# Mutations of a minibinder against a Mahella zinc uptake regulator

The target was a Fur-family zinc uptake regulator from Mahella.

Target sequence: MTKQQAIDVLREHNYKLTPQRDIIMDTLLSIDGYATVKYIYERVKGKLPCISPDTVYRNLEILSSIGIVDKSNVGSNMVYEMHRDAHTHIMKCLMCGKVEKLDICPLDYCLNRIKDFQVVEHHIEILGYCNKCADRKEPDR

Starting binder: NPPKYEDPEYVEFVKEARKKLVKYMKEQPKLFMKQFKEYTPPEDIIYFVKNSSEEYLNSWPDEVRDFILELYEEAQ

The two are predicted to dock like this:
């Protein structure tokens, strides 16, 4: 999602572009991948020293509720990132639990050919073994 | 509202962040109040005050607390 698209979504949902939201969105756009509230707060505080962590959390939840930000659980931590315009799916290692993003949609070709049905969303989870786990030595016999 | 269950690491982070915020209020109260008013919209003022315990509010310098509580009354 671009900055302008995010501003348009705020306006559509009757939210103002406040300085906190502006800085939070810029911070998220500068991060490659998901980030915790702590990680985001420490960067936002560098620009807005008066901001509280509760305010950062509240605004992340608002942005998530209207689709500007995606949130997920990683272990016991809630993490956030700017919503991507392209579909993103996950690849999960069954041995070590590593989660990586698949930046392309494997079904994109098929979805573009669906007729008489409006696709709202879909989910793909790819399960396998990362290169480290696939190369792991066989346990003692 | 924060998640119902509390991760100890997150709880400790919030405590330390709040201490640093109070330190800023004490060291540069006029700058803090100017930035807070300029950057904090009414709905975030309400949230900030409602999610601050009486103990935390009482730890703020009087000048800053009175200023923020006045903004809170105006925002309601």
């Amino acid at each position: 999602m671009t900055k302008q698209q995010a501003i348009d979504v705020l306006r559509e949902h009757n939210y103002k572009l406040t300085p906190q939201r502006d800085i939070i969105m810029d911070t998220l756009l500068s991060i490659d991948g998901y980030a915790t509230v702590k990680y985001i707060y420490e960067r936002v505080k560098g620009k807005l020293p008066c901001i509280s962590p509760d305010t950062v959390y509240r605004n992340l939840e608002i942005l998530s509720s209207i689709g500007i930000v995606d949130k997920s659980n990683v272990g016991s931590n809630m993490v956030y990132e700017m919503h991507r315009d392209a579909h993103t799916h996950i690849m999960k290692c069954l041995m070590c639990g590593k989660v990586e993003k698949l930046d392309i949609c494997p079904l994109d070709y098929c979805l573009n050919r669906i007729k008489d049905f409006q696709v709202v969303e879909h989910h793909i989870e790819i399960l396998g073994y990362c290169n480290k786990c696939a190369d792991r030595k066989e346990p003692d016999r | 509202n924060p998640p119902k269950y509390e991760d100890p690491e997150y709880v400790e982070f919030v405590k330390e962040a709040r201490k640093k915020l109070v330190k800023y209020m004490k060291e540069q109260p006029k700058l803090f109040m100017k930035q807070f008013k300029e950057y904090t919209p009414p709905e975030d003022i309400i949230y900030f005050v409602k999610n601050s315990s009486e103990e935390y509010l009482n730890s703020w310098p009087d000048e800053v607390r009175d200023f923020i509580l006045e903004l809170y009354e105006e925002a309601q």

All structures and changes in binding were computed, not measured.

## Trial 1: F13E and Y39M

The F13E and Y39M substitutions greatly reduced predicted affinity. Binder Phe13, in helix 1, had packed against target Lys38, Tyr41 and Pro53. Binder Tyr39, in helix 2, had touched target Pro19 and Leu48 and made a backbone hydrogen bond to Gln20. The variant could not be placed reliably. Glutamate may have suited the largely nonpolar Phe13 site poorly.

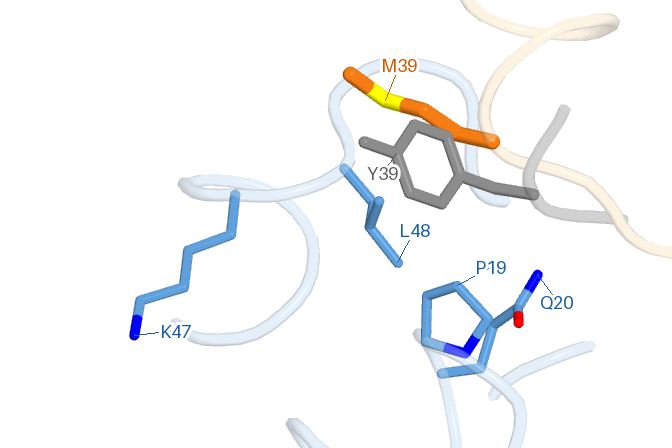
Y39M near target Pro19, Gln20, Lys47 and Leu48, with the old side chain gray, the new one orange and target residues blue. In every panel, a dashed line is a polar contact in that particular model; a bond that most other predictions lack is treated as absent in the text.

## Trial 2: P3V and Y5L

P3V with Y5L registered as probably neutral for predicted affinity. In the binder's N-terminal loop, Pro3 had rested on target Tyr57 and Tyr5 had grazed target Ser76. Neither replacement held a contact, and binder Glu43 stopped packing on target Arg58, so these interactions appeared dispensable. The starting binder remained the working design.

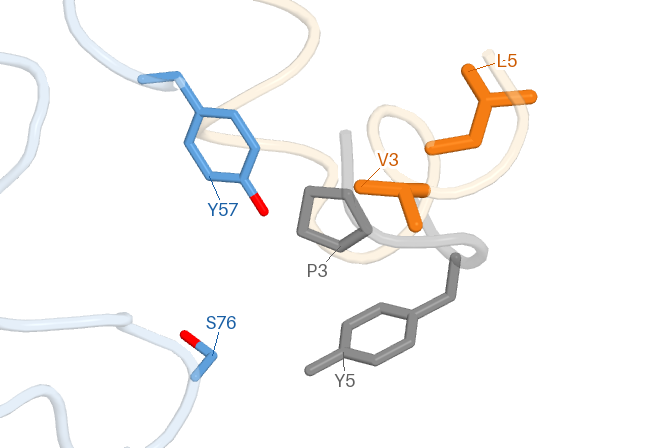
P3V and Y5L near target Tyr57 and Ser76.

## Trial 3: F13N, F32I and E43F

The F13N, F32I, E43F form was predicted to grip the target far less tightly. No dependable complex emerged. Besides replacing the ring of binder Phe13, the mutations shortened Phe32, which had packed on target Cys50, and removed the helix 3 carboxylate paired with target Arg21. Any of these could have contributed.

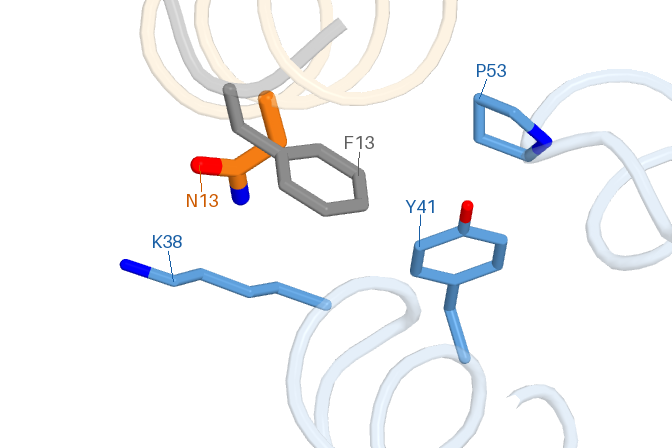
F13N near target Lys38, Tyr41 and Pro53, with the variant overlaid on the earlier design's pose.

## Trial 4: T40D and D44N

With T40D and D44N, predicted affinity fell sharply. Binder loop residue Thr40 had only brushed target Gln20. Binder Asp44, in helix 3, had packed on target Thr55, formed a salt bridge with Arg58 and hydrogen-bonded to Asn59. The variant's position was unresolved, but asparagine cannot form that salt bridge, a plausible cost.

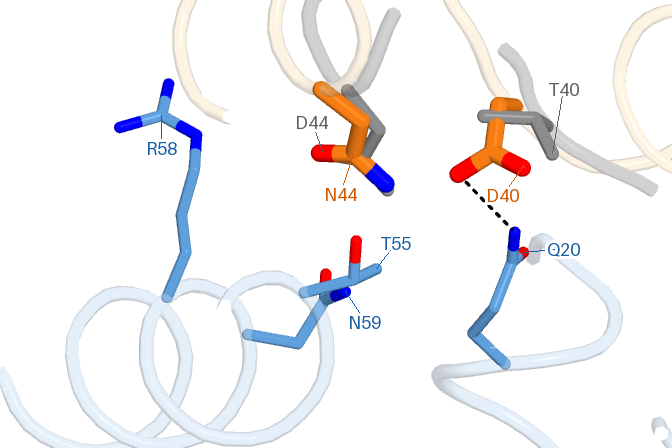
T40D and D44N near target Gln20, Thr55, Arg58 and Asn59.

## Trial 5: Y10W, Y39F and F48L

Swapping in Y10W, Y39F and F48L left predicted binding about the same. Binder Trp10 packed on target Val37 as tyrosine had. Phe39 kept target Pro19 and Leu48 but lost the hydrogen bond to Gln20, while the smaller Leu48 of the binder scarcely reached target Ser52. These hydrophobic exchanges seemed tolerated but were not retained.

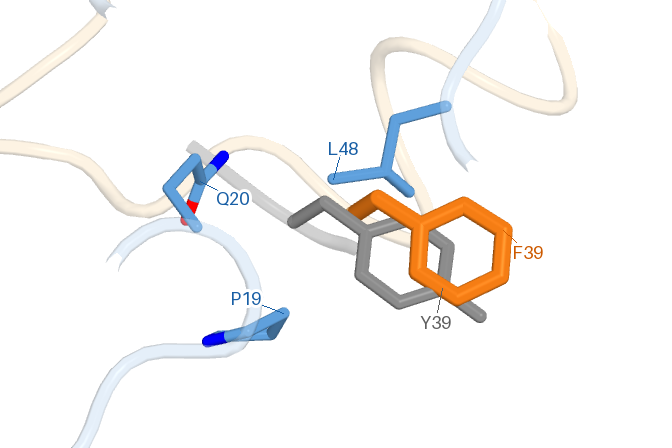
Y39F near target Pro19, Gln20 and Leu48.

## Trial 6: R18K and Y24V

The R18K and Y24V substitutions reduced predicted affinity. In binder helix 1, Arg18 had formed a salt bridge with target Asp54, and Tyr24 had covered target Pro49 and Cys50. No reliable arrangement was found. Lysine preserves the charge, so the much shorter valine was the likelier cause.

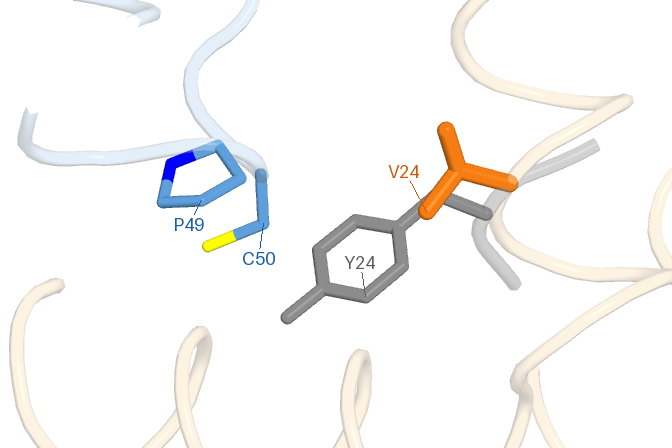
Y24V near target Pro49 and Cys50.

## Trial 7: Y24I and T40I

Y24I with T40I signalled a large loss of predicted affinity, and the binding mode was uncertain. Binder Thr40 had offered little contact to lose. Isoleucine, like valine, is β-branched and may have replaced the Tyr24 ring poorly against target Pro49 and Cys50, although neither was tested alone.

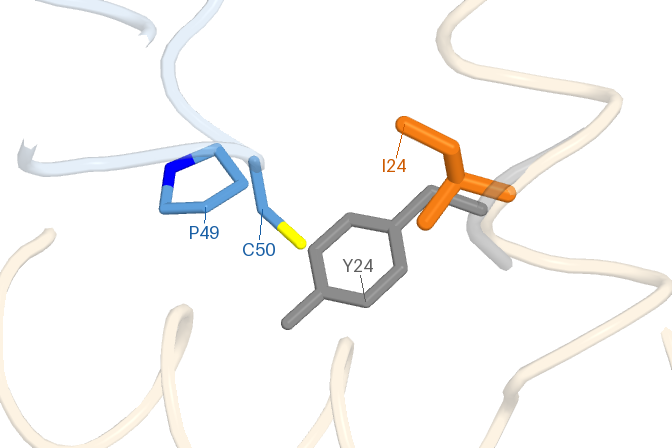
Y24I near target Pro49 and Cys50.

## Trial 8: N1P and K20E

The N1P, K20E form was predicted to hold the target more tightly. Binder Asn1 had no stable contact, whereas Pro1 made a backbone hydrogen bond to target Tyr57. In helix 1, Lys20 had just reached target Lys45, and Glu20 formed a salt bridge with it. Exchanging like charges for an opposite pair plausibly helped. This became the working design.

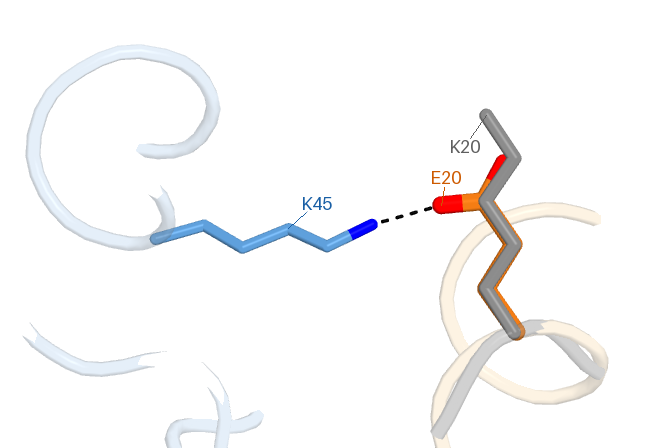
K20E beside target Lys45.

## Trial 9: R18K, Y39I and Y47W

With R18K, Y39I and Y47W, predicted affinity increased. Binder Lys18 preserved the salt bridge with target Asp54. Ile39 kept target Pro19 and Leu48 and added Cys50, though without the Gln20 hydrogen bond. In helix 3, the larger Trp47 extended tyrosine's packing on target Asp54 and Arg58 to Thr55.

Elsewhere, binder Val14 gained target Pro53 and Asp44 hydrogen-bonded to target Gln20, while the binder-to-target pairs Glu43–Arg21, Asp44–Thr55 and Phe48–Ser52 lapsed. Broader packing may have outweighed these losses. All three mutations were carried forward.

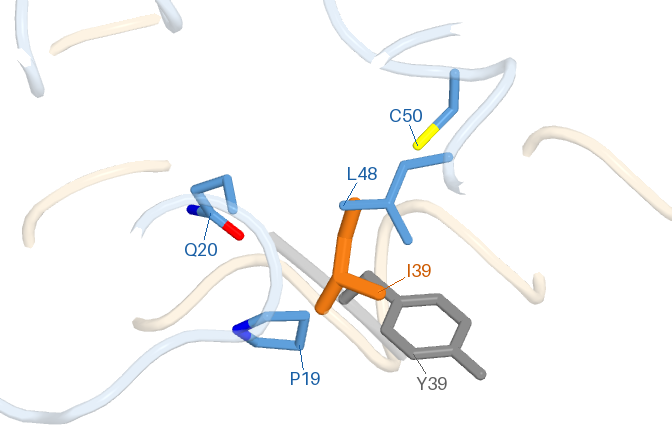
Y39I near target Pro19, Gln20, Leu48 and Cys50.

## Trial 10: P2A and A17L

Introducing P2A and A17L made a much weaker predicted binder, with no trustworthy placement. Binder Pro2 had packed on target Tyr57, and Ala17, in helix 1, on target Tyr41 and Pro53. Leucine may have crowded a site fitted to a methyl group, though losing the proline could also have mattered.

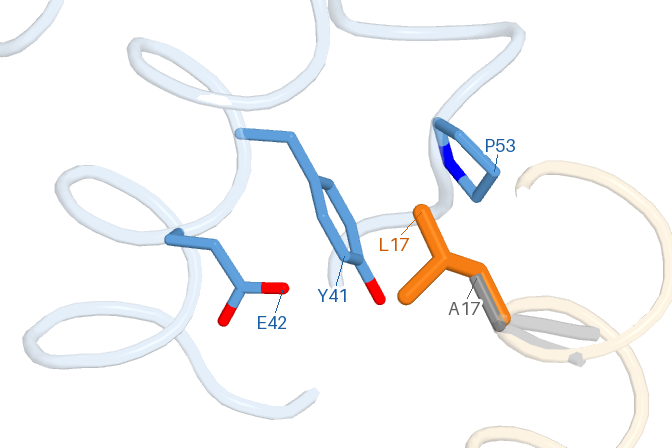
A17L near target Tyr41, Glu42 and Pro53, with the variant overlaid on the earlier design's pose.

## Trial 11: T40M and E43D

The T40M and E43D substitutions enhanced predicted affinity. Binder Thr40 had no lasting contact, but the longer Met40 packed on target Thr55. Glu43 had only skimmed target Arg58, whereas Asp43 made a backbone hydrogen bond to it. Binder Asp44 gained packing on that arginine and a hydrogen bond to target Asn59, although Val14 lost target Pro53. The start of helix 3 apparently seated better, and both mutations joined the working design.

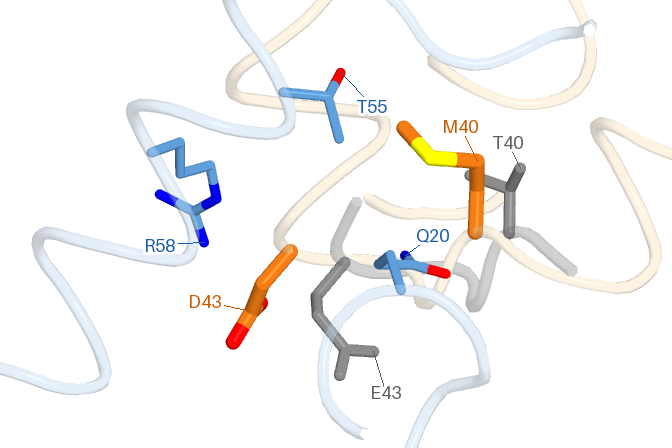
T40M and E43D near target Gln20, Thr55 and Arg58.

## Trial 12: F13L and V14Y

F13L with V14Y registered as a loss of predicted affinity. Binder Leu13 kept phenylalanine's partners, and Tyr14 packed on target Pro53 and Asp54, which valine had barely reached. Binder Lys4 gained target Asp54 and Tyr57, and Glu9 gained target Lys38. However, binder Lys18 lost its salt bridge, and Asp43's hydrogen bond and Asp44's packing with target Arg58 disappeared. The new contacts seemingly displaced more valuable ones.

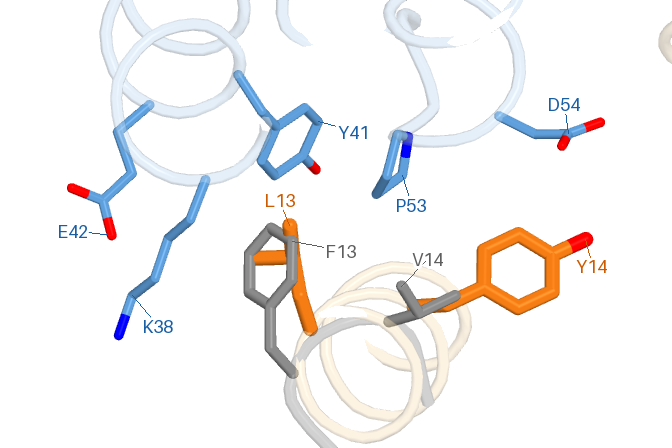
F13L and V14Y near target Lys38, Tyr41, Glu42, Pro53 and Asp54.

## Trial 13: A17N, P41D and N51Y

The A17N, P41D, N51Y form was predicted to bind far less tightly. Binder Asn17 kept alanine's packing and added a hydrogen bond to target Tyr41. Loop residue Asp41 stayed on target Thr18, as proline had, and paired with target Arg21. Binder Asp44 lost its own bridge to that arginine, possibly through competition, and its packing on Arg58, while Asp43 lost its hydrogen bond. In helix 3, Tyr51 left the target, forfeiting Asn51's hydrogen bond to target Asp54.

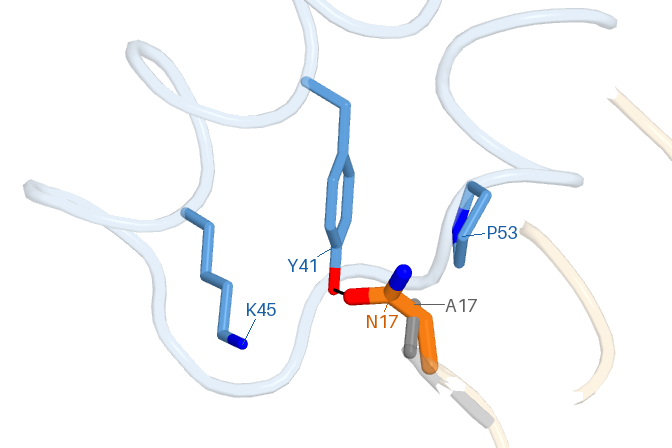
A17N near target Tyr41, Lys45 and Pro53.

## Trial 14: F13Q and A17L

With F13Q and A17L, predicted affinity dropped steeply. Binder Gln13 retained target Lys38 but lost Tyr41 and Pro53. Leu17 still touched both, and binder Asp44 lost its packing on target Arg58. The polar glutamine probably covered the patch poorly, and leucine's extra bulk did not compensate.

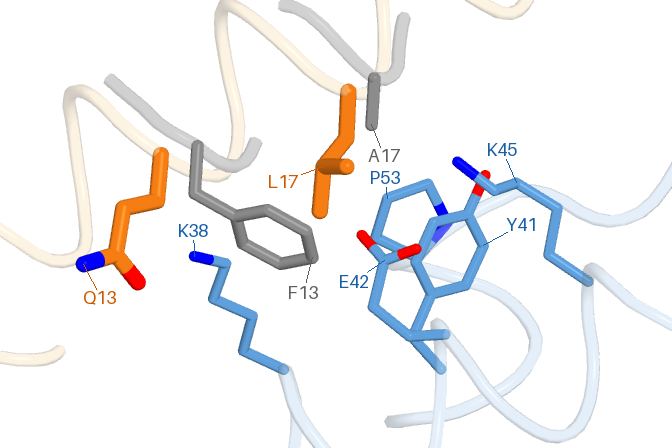
F13Q and A17L near target Lys38, Tyr41, Glu42, Lys45 and Pro53.

## Trial 15: F13R, A17S and D44N

Swapping in F13R, A17S and D44N gave a far weaker predicted binder with no well-defined orientation. The mutations made both binder residues facing target Tyr41 and Pro53 polar, and neutralized Asp44, which had bridged target Arg21 and Arg58. Their effects could not be separated.

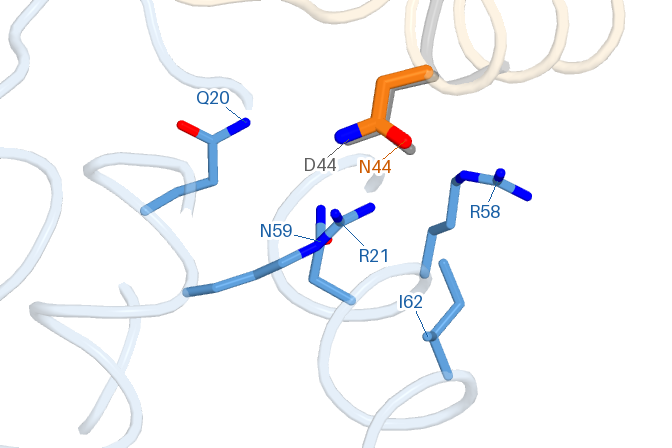
D44N near target Gln20, Arg21, Arg58, Asn59 and Ile62, with the variant overlaid on the earlier design's pose.

## Trial 16: F13I and F32M

The F13I and F32M substitutions greatly reduced predicted affinity, leaving no credible complex. Both preserved hydrophobicity but removed a binder ring, one from the target's Tyr41 patch and one from target Cys50. Flat aromatic shape may therefore have mattered at either site.

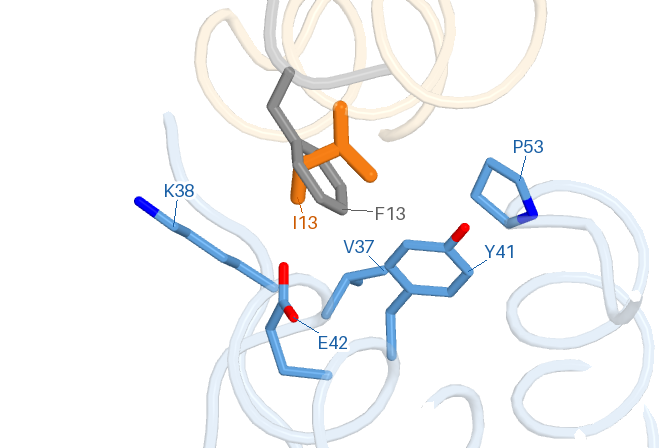
F13I near target Val37, Lys38, Tyr41, Glu42 and Pro53.

## Trial 17: A17G and D43N

A17G with D43N signalled a large loss of predicted affinity. Without alanine's methyl group, binder Gly17 hardly met target Tyr41 and Pro53, and glycine may also have loosened the helix. Binder Asn43 lost the backbone hydrogen bond to target Arg58, while Asp44 lost its packing there and its bond to target Asn59.

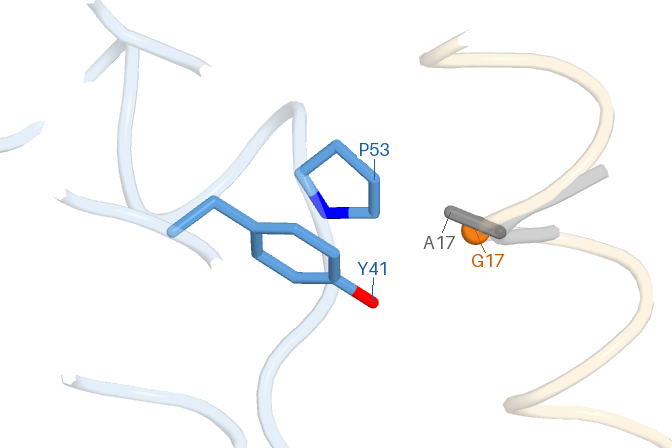
A17G near target Tyr41 and Pro53.

## The final design and what the target favored

The best design came from trial 11 and carried N1P, R18K, K20E, Y39I, T40M, E43D and Y47W. It was predicted to bind far better than the starting binder, with a confidently modelled interface, although the contacts first seen for Pro1 and Glu20 were not evident in it.

Final binder: PPPKYEDPEYVEFVKEAKKELVKYMKEQPKLFMKQFKEIMPPDDIIWFVKNSSEEYLNSWPDEVRDFILELYEEAQ

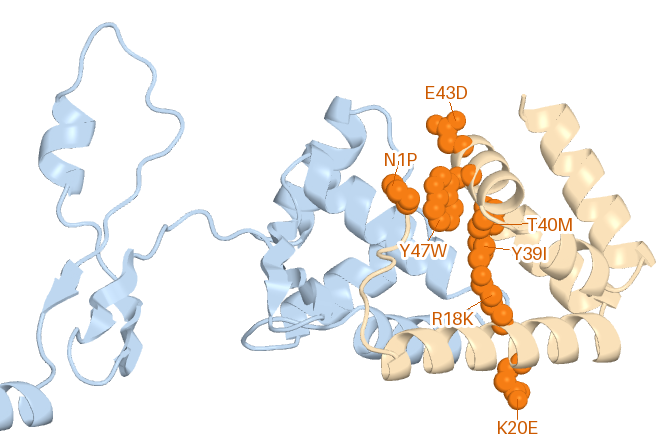
The final complex, with the target pale blue, the binder pale orange and side chains that differ from the start as orange spheres.

Because mutations were always combined, preferences at single positions remain inferences. The predictions favored binder Phe13 and a small Ala17 against target Tyr41 and Pro53. Around target Cys50, they favored the rings of binder Tyr24 and Phe32, supported by Leu21, Gln35 and a hydrophobic Ile39.

The target's charged surface favored complementary partners: a positive residue at binder position 18 and Asn51 for target Asp54, and binder Asp43 and Asp44 for the region around target Arg21, Arg58 and Asn59. Binder Met40 on target Thr55 and Trp47 across target Asp54 and Arg58 added packing.

The predictions argued against replacing Phe13 or Ala17, exchanging the rings at binder positions 24 and 32 for aliphatic side chains, neutralizing Asp43 or Asp44, and adding contacts at the expense of the network around target Asp54 and Arg58.